Substitutions in a minibinder against a Rhodobacterales host attachment protein

The target is a host attachment protein from Rhodobacterales.

Target sequence: MKTLRTLYLLASEEDFRLLRTDEPQLKVLAHRKADDFADVAYRYPSEQSHNHGGPGAPGFDTGATANKTEQERIRFARHIVETLQDEWSTGNHDRIVIAAGPKLLGQLRDEMPAGLHAHVAAELHKDLMKIPLHDLSAHFADVSVSATGP

Starting binder sequence: SMDYAEDIIRDLIALLRSELEEEGNADEEELERIYRALRRAAREAAAKGEDYVDVRLGGGSVRIRLREPEDQ

Folding the sequences together gives this model.
């Protein structure tokens, strides 16, 4: 019997986990938080504020604040994809399953090389990291099947 | 094929179970209902010759590949 090894990515705007099958459960391979990456939050002033007045004096920060959240998502997604790619390359996995909210999932697809994306077998468009896990069954209790492509 | 899709669905259920067990709140009846819903949708889409199925589950959605990639 061929046992396929699935690499799982659970990602939110604030952290991500990589897991693999380790019967009867899943084994955490990596768990990283966006806040653990200094270069995501504020290490690149040109991306955050364009370095308008040097450190600590951002001059005209209103536009930079709006771009900050988008830039943080892009930068975090790159770290997630880099971590995923590294694990894919070294861990002898057969397929990928991703769970993330729609905006982050879209960004992850944009960052993934086509060769890596080709191994994604399923996407769960739901930020499991935002929902208290004891409430997940309530979210799935009202399961309804819609036609594809609503 | 449905064998491929069913394996992927089991992977999704394993992921959900793992998250629920971390909080000590795994509910196998809910997981079984989710499994059956995903399997039913995958069978309907596969019968139509679709390569993917999109399923809405409460406040989220799931996309499942129904065919193994052939040239990768």
């Amino acid at each position: 019997m061929k046992t396929l090894r699935t690499l799982y990515l659970l990602a939110s705007e604030e952290d991500f986990r990589l897991l693999r099958t380790d019967e009867p459960q899943l084994k955490v391979l990596a768990h990283r938080k966006a806040d653990d990456f200094a270069d995501v939050a504020y290490r690149y002033p040109s991306e955050q504020s364009h370095n308008h007045g040097g450190p600590g004096a951002p001059g005209f920060d209103t536009g930079a604040t709006a771009n900050k959240t988008e830039q943080e998502r892009i930068r975090f997604a790159r770290h997630i994809v880099e971590t995923l790619q590294d694990e894919w390359s070294t861990g002898n996995h057969d397929r990928i399953v991703i769970a993330a909210g729609p905006k982050l999932l879209g960004q992850l697809r944009d960052e993934m090389p086509a060769g890596l994306h080709a191994h994604v077998a399923a996407e769960l468009h739901k930020d499991l990291m935002k929902i208290p896990l004891h409430d997940l069954s309530a979210h799935f209790a009202d399961v309804s099947v819609s036609a594809t492509g609503p | 094929s449905m064998d491929y899709a069913e394996d992927i669905i089991r992977d999704l259920i394993a992921l959900l179970r793992s998250e629920l067990e971390e909080e000590g709140n795994a509910d196998e009846e809910e997981l079984e209902r989710i499994y059956r819903a995903l399997r039913r949708a995958a069978r309907e889409a596969a019968a139509k010759g679709e390569d993917y199925v999109d399923v809405r589950l409460g406040g989220g959605s799931v996309r499942i590949r129904l065919r193994e990639p052939e040239d990768q």

All structures and effects on binding described here are computed, and none has been measured.

The first design puts histidine in place of the binder's Arg63 and is predicted to leave binding about the same. This residue, on the binder's second strand, makes a backbone hydrogen bond with target Glu123. Histidine keeps that bond and removes a positive charge close to target Arg109, so the repulsion probably costs little. The starting design remains the parent, the best so far and the basis for the next design.

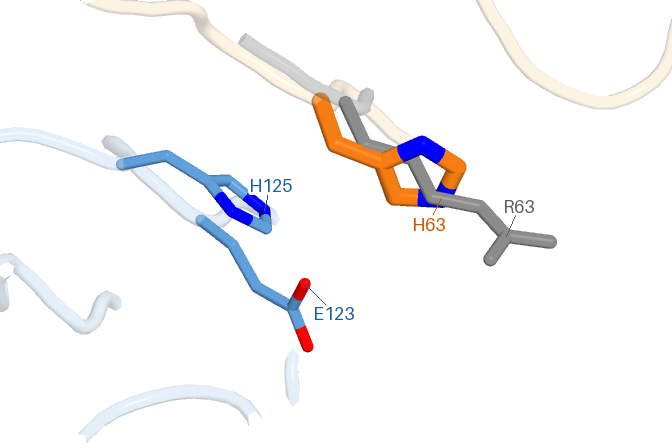
Histidine (orange) in place of binder Arg63 (gray), with target Glu123 and His125 in blue. Here and below, any dashes link polar atoms that lie close in one sampled model; the discussion ignores those that don't recur across predictions.

Arginine in place of Leu15, serine in place of Glu30 and aspartate in place of Leu57 are together predicted to impair binding severely. In the parent, Leu15 on the first helix lies against target Tyr8 and Leu10, Glu30 on the second helix meets target Ser137, and Leu57 on the first strand covers target Phe140 and Val143. The new design cannot be placed reliably on the target. Putting charges into hydrophobic contacts is a likely cause, though no single substitution can be blamed.

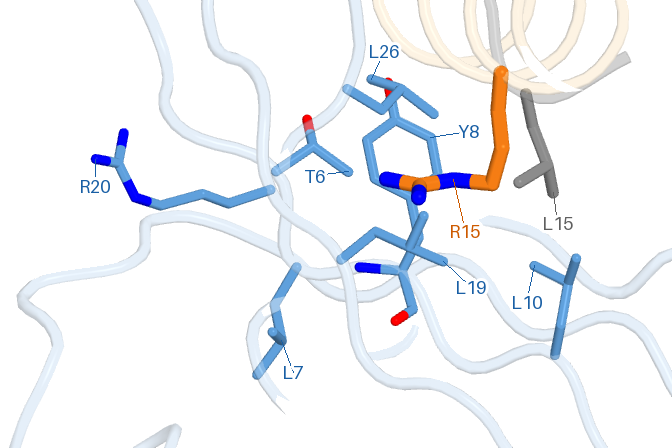
Arginine in place of binder Leu15, overlaid on the parent's pose near target Tyr8, Leu10 and Leu19.

With glutamate in place of Leu15, serine in place of Glu21 and phenylalanine in place of Ala41, predicted binding is greatly diminished, and no dependable pose emerges. The parent's Glu21 only grazes target Gln25, while its Ala41, on the second helix, rests on target Val145. A carboxylate probably suits the target's Tyr8 and Leu10 poorly, and the new ring could also crowd the interface.

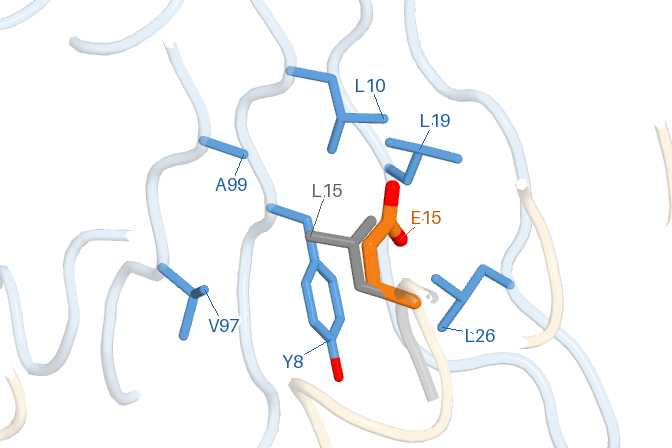
Glutamate in place of binder Leu15, overlaid on the parent's pose near target Tyr8, Leu10 and Val97.

Methionine in place of Ala14 is predicted to make little difference to binding. The alanine, on the first helix, scarcely reaches target Tyr8 and Leu26, whereas methionine extends to target Thr21 and Leu26. The added contact may only just repay the cost of ordering a flexible side chain, and the parent stays.

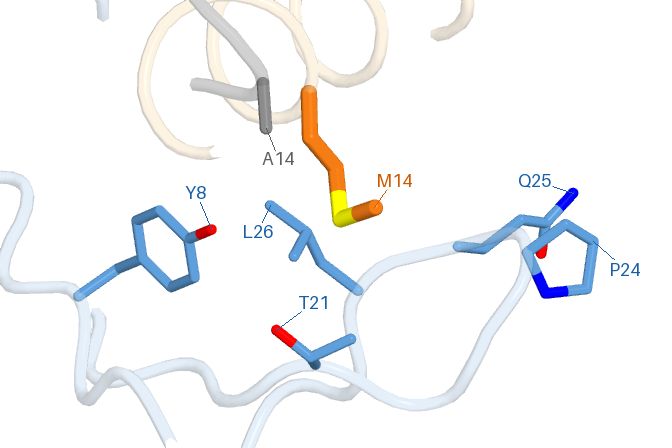
Methionine in place of binder Ala14, with target Tyr8, Thr21 and Leu26.

Glutamine in place of Arg63 leaves predicted binding essentially unchanged and is not kept. Like histidine, it removes the charge near target Arg109 while preserving the backbone bond to target Glu123. The main chain seems to do the work here.

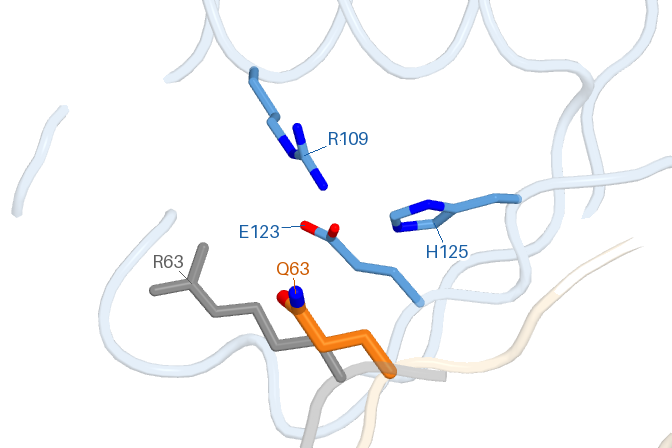
Glutamine in place of binder Arg63, with target Arg109, Glu123 and His125.

The next design has leucine in place of Ala14, isoleucine in place of Leu16 and glutamine in place of Arg40, and is predicted to bind much as the parent does. The new leucine reaches target Leu26, while binder position 16 keeps its contact with target Phe140 but loses target Leu128. Position 40, on the second helix, has no lasting contact either way. A small gain and loss may cancel, and none of these substitutions is retained.

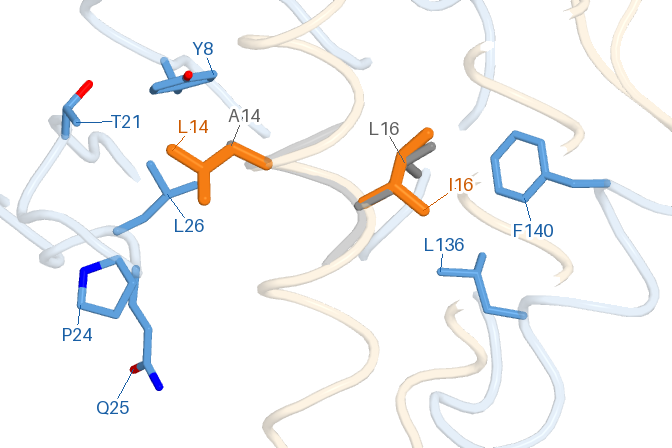
Isoleucine in place of binder Leu16 and leucine in place of Ala14, with target Leu26, Leu136 and Phe140.

Glycine in place of Ser18, together with glutamate in place of Asp27, is predicted to improve binding. The binder shifts on the target: its Ser18 lay against target Leu26, but the glycine sits lightly by target Ile131 and His139. Binder loop residue 27 loses a glancing contact with target Ser137. Along the first helix, Tyr4 gains target Leu4, and Leu15 gains target Leu124 and Phe140, while Ile8 leaves target Arg95 and Asp11 leaves target Thr6. Removing the serine side chain may let the helix settle onto a more hydrophobic surface, although neither substitution is tested alone. Both pass into the new parent.

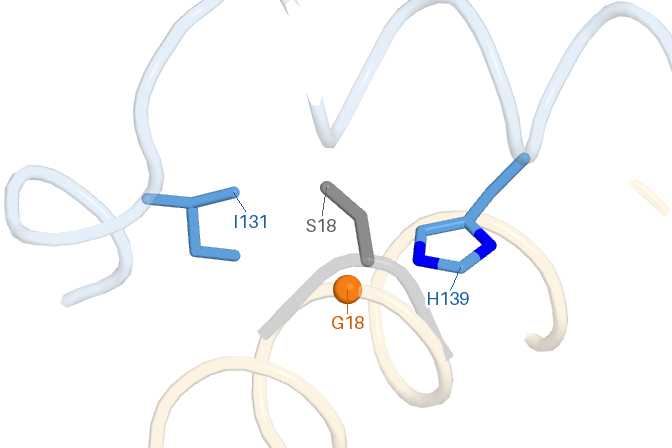
Glycine in place of binder Ser18, with the earlier binder overlaid on the new pose beside target Ile131 and His139.

Glutamine in place of Glu32 has no appreciable effect on predicted binding. Neither side chain engages the target steadily from this spot on the second helix. Hydrogen bonds appear between binder Ser61 and target His125 without evident benefit, and the parent is unchanged.

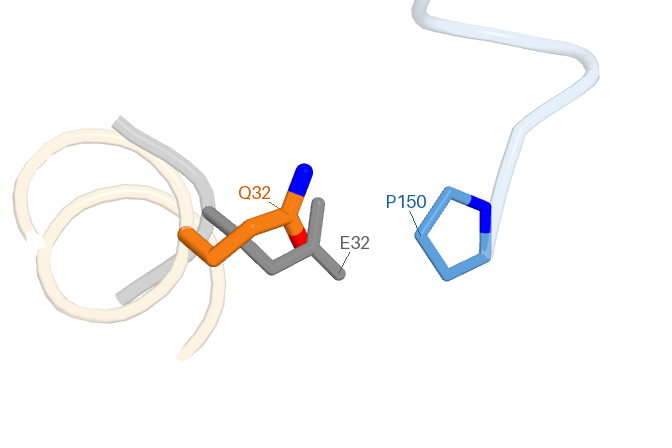
Glutamine in place of binder Glu32, with target Pro150.

Combining glutamate in place of Asp7, leucine in place of Tyr52 and glutamine in place of Pro69 is predicted to diminish binding sharply. Binder Asp7 only brushed target Arg95, whereas glutamate forms a salt bridge with it and touches target Leu4. Position 52 on the first strand loses a faint contact with target Val120, and loop position 69 stays loosely beside target Ala118 and His119. The pose moves, but the contacts do not explain the loss.

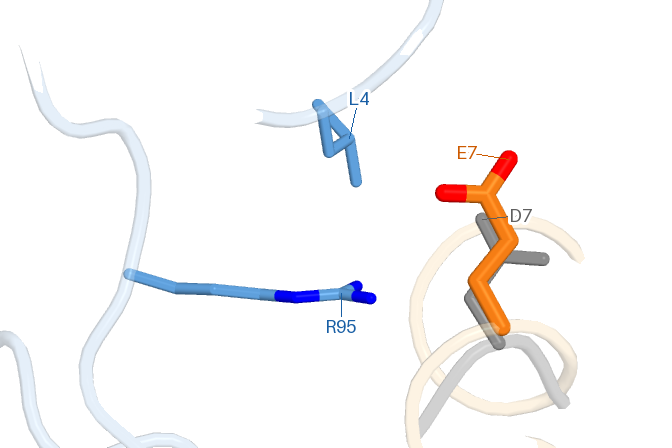
Glutamate in place of binder Asp7, with target Leu4 and Arg95.

Valine in place of Ile8, asparagine in place of Asp11 and serine in place of Arg63 are predicted to impair binding strongly. In a shifted pose, valine touches target Arg95 as well as Ala121. Asparagine hydrogen bonds to target Thr6 and Tyr8 but gives up the aspartate's salt bridge to target Arg95 and its packing against target Tyr8 and Phe140. Serine keeps the backbone bond to target Glu123 but no longer lies against that residue. These losses may add up, though their shares cannot be separated.

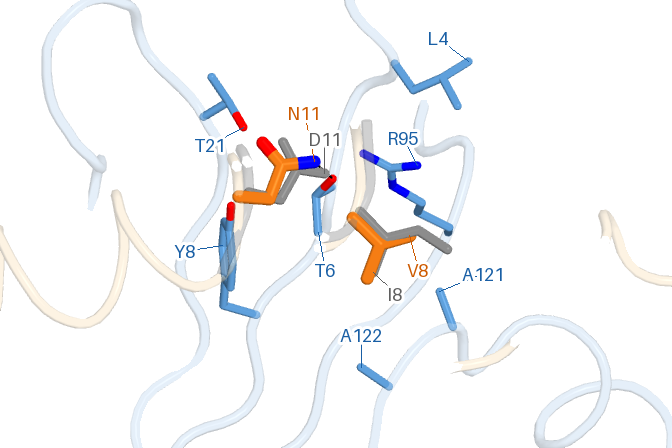
Asparagine in place of binder Asp11 and valine in place of Ile8, with the earlier binder overlaid on the new pose near target Tyr8, Arg95 and Ala121.

For tyrosine in place of Ile8, tryptophan in place of Glu23 and tyrosine in place of Arg65, the prediction is greatly diminished binding. The parent's Ile8 and Arg65 both rest on target Ala121, and its Glu23 forms a salt bridge with target Lys130. The model finds no convincing placement for this design. Aromatic rings may crowd the space around target Ala121, and tryptophan cannot supply the charge pair.

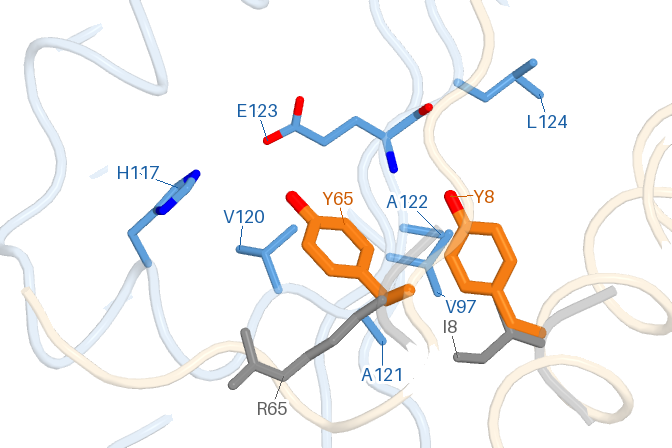
Tyrosines in place of binder Ile8 and Arg65, overlaid on the parent's pose near target Val120, Ala121 and Ala122.

Lysine in place of Leu12, serine in place of Arg17 and methionine in place of Gln72 are predicted to impair binding heavily, leaving the pose uncertain. On the parent's first helix, Leu12 sits against target Ala122 and Arg17 against target His139, while the terminal Gln72 hardly reaches target His119. Burying a lysine is the likeliest problem, though shortening residue 17 may contribute.

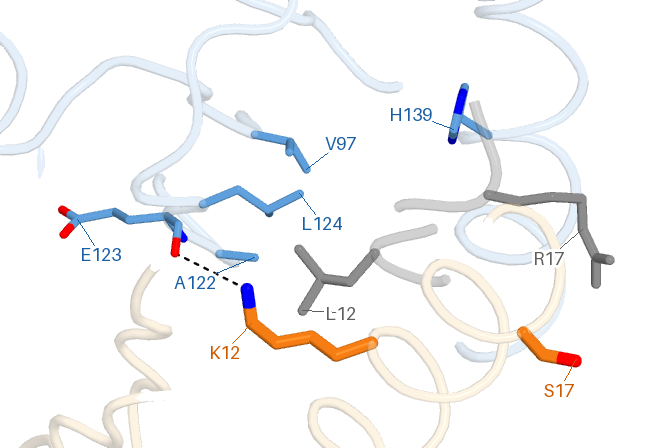
Lysine in place of binder Leu12 and serine in place of Arg17, with target Ala122, Leu124 and His139.

Putting phenylalanine in place of both Arg63 and Arg65 is predicted to diminish binding greatly. The backbone bonds to target Glu123 and Ala121 survive, and some packing is added, including that of binder Phe65 against target Val120. However, the pose shifts, and on the first helix Asp11 loses its salt bridge to target Arg95, Leu12 leaves target Ala122, and Leu15 leaves target Leu124. The rings seem to be accommodated at the helix's expense.

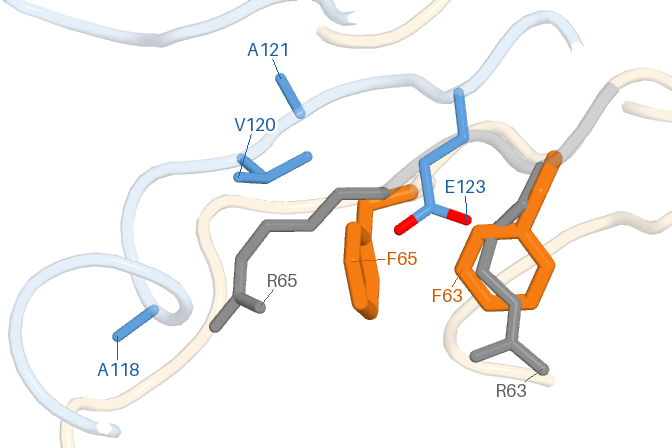
Phenylalanines in place of binder Arg63 and Arg65, with target Val120, Ala121 and Glu123.

With serine in place of Asp7, predicted binding holds about level. A marginal contact with target Arg95 becomes a hydrogen bond, and binder Leu12 picks up target Leu124. Competition from water may limit the value of that bond, and the parent stays as it is.

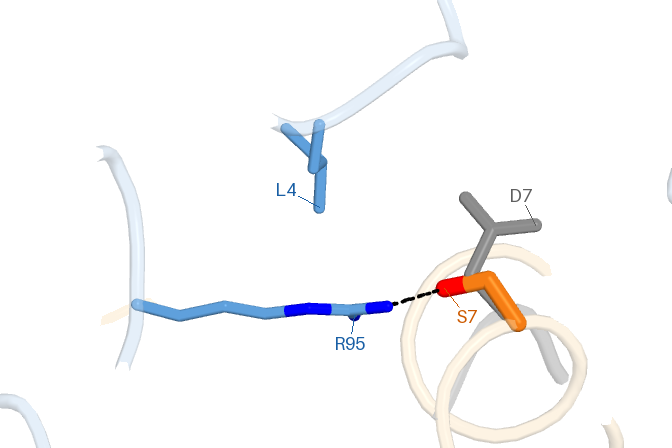
Serine in place of binder Asp7, with target Leu4 and Arg95.

Serine in place of Asp7, now joined by isoleucine in place of Ala14 and aspartate in place of Ser61, is predicted to boost binding. The serine again hydrogen bonds to target Arg95. Where alanine touched only target Phe140, isoleucine spans target His139, Phe140 and Val143. The aspartate keeps the second strand's backbone bond to target His125 and also leans against that residue. Since the serine alone was neutral, the gain probably involves the other substitutions, plausibly through isoleucine covering a largely nonpolar patch. Methionine and leucine brought no evident gain at position 14, but in that earlier pose they faced target Leu26. This design becomes the parent.

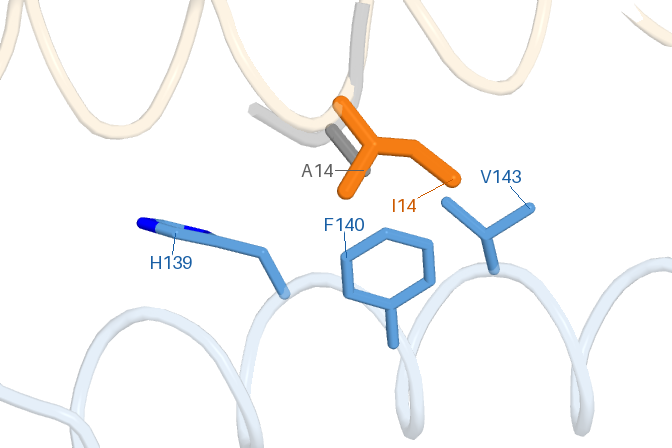
Isoleucine in place of binder Ala14, with target His139, Phe140 and Val143.

Alanine in place of Glu22 with tyrosine in place of Gly59 is predicted to be roughly neutral for binding. Alanine removes a negative charge near target Asp135 but sacrifices contact with target Ile131 and Pro132. The tyrosine loses the loop's backbone hydrogen bond to target Lys126, which also parts from binder Leu16. Reduced repulsion may offset these losses, and neither substitution is kept.

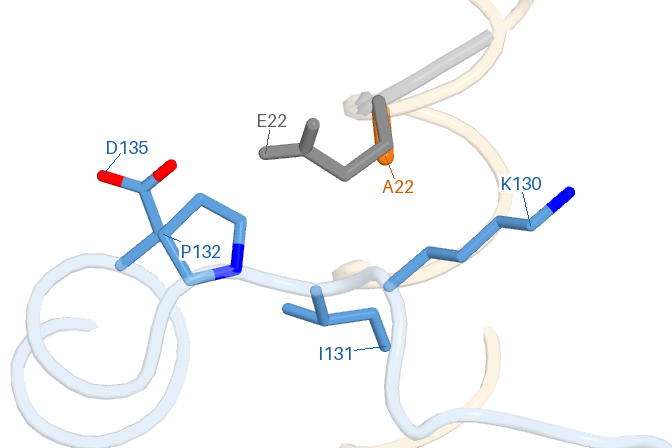
Alanine in place of binder Glu22, with target Ile131, Pro132 and Asp135.

Tyrosine in place of Glu22 produces little change in predicted binding, so the parent stands. The ring lies across target Lys130, Ile131 and Pro132 with no charge to repel target Asp135. Binder Glu19 gains target Ile131, while binder Leu15 loses target Leu136. Position 22 appears to tolerate quite different side chains.

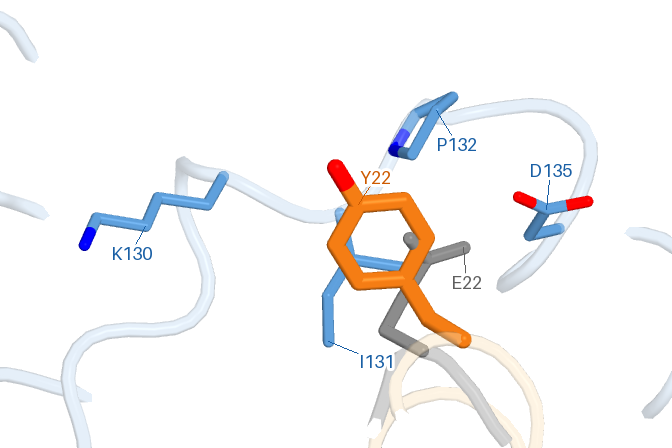
Tyrosine in place of binder Glu22, with target Lys130, Ile131, Pro132 and Asp135.

A design with glutamine in place of Asp11 and glutamate in place of Gln72 is predicted to bind about as well as the parent, and is not adopted. Glutamine trades the salt bridge to target Arg95 and the hydrogen bond to target Tyr8 for hydrogen bonds to target Thr6 and Arg95, while still lying against the tyrosine. Residue 72 remains without a stable partner. Elsewhere, binder Glu22 leaves target Ile131 and binder Arg65 loses a hydrogen bond to target Ala118. The charge at position 11 seems dispensable when other polar contacts replace it.

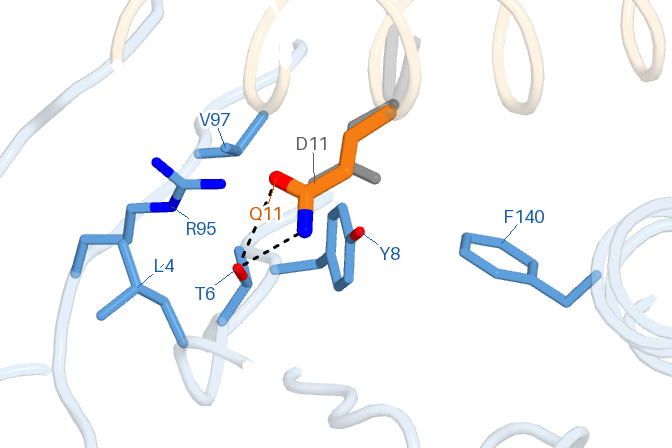
Glutamine in place of binder Asp11, with target Thr6, Tyr8 and Arg95.

Alanine in place of Ile8 is predicted to improve binding. The smaller side chain still touches target Ala121. Binder Tyr4 gains a backbone hydrogen bond with target Arg95 and binder Pro69 settles against target Ala118, although binder Leu15 loses target Tyr8. Less bulk probably lets the start of the helix and the binder's tail seat more comfortably, and the substitution is kept.

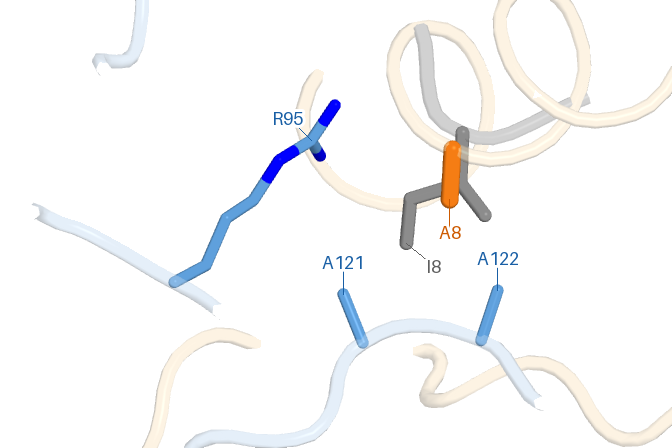
Alanine in place of binder Ile8, with target Arg95, Ala121 and Ala122.

This last design is the best overall, with a confidently modelled interface. Relative to the start it carries Ser7, Ala8, Ile14, Gly18, Glu27 and Asp61, which together are predicted to improve binding greatly.

Final binder sequence: SMDYAESAIRDLIILLRGELEEEGNAEEEELERIYRALRRAAREAAAKGEDYVDVRLGGGDVRIRLREPEDQ

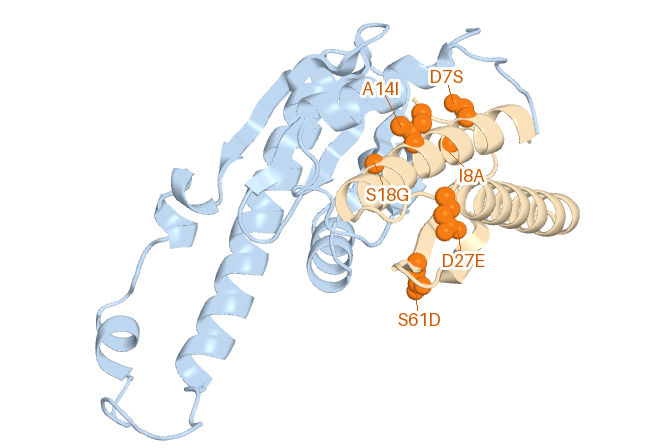
The final complex, with the target pale blue, the binder pale orange and side chains that differ from the start as orange spheres.

The predictions favor a binder that lays a helix across the target's hydrophobic surface and pairs a strand alongside it. On the helix, they favor aliphatic side chains: Leu12 against target Ala122, Ile14 against target His139, Phe140 and Val143, Leu15 against target Leu128, Leu136 and Phe140, and Leu16 against target Leu124. A small residue suits binder position 8 and probably position 18. Binder positions 7 and 11 suit polar groups that reach target Arg95, with aspartate or glutamine at 11, while binder Glu19 and Glu23 complement target Lys126 and Lys130.

On the strand, binder positions 61, 63 and 65 make backbone bonds with target His125, Glu123 and Ala121, and position 63 accepts several polar side chains. Removing like charges at binder positions 22 or 63 brings no predicted gain. The changes to avoid, each inferred from combined substitutions, are charges at binder positions 12 and 15 and aromatic bulk at position 8 or across positions 63 and 65.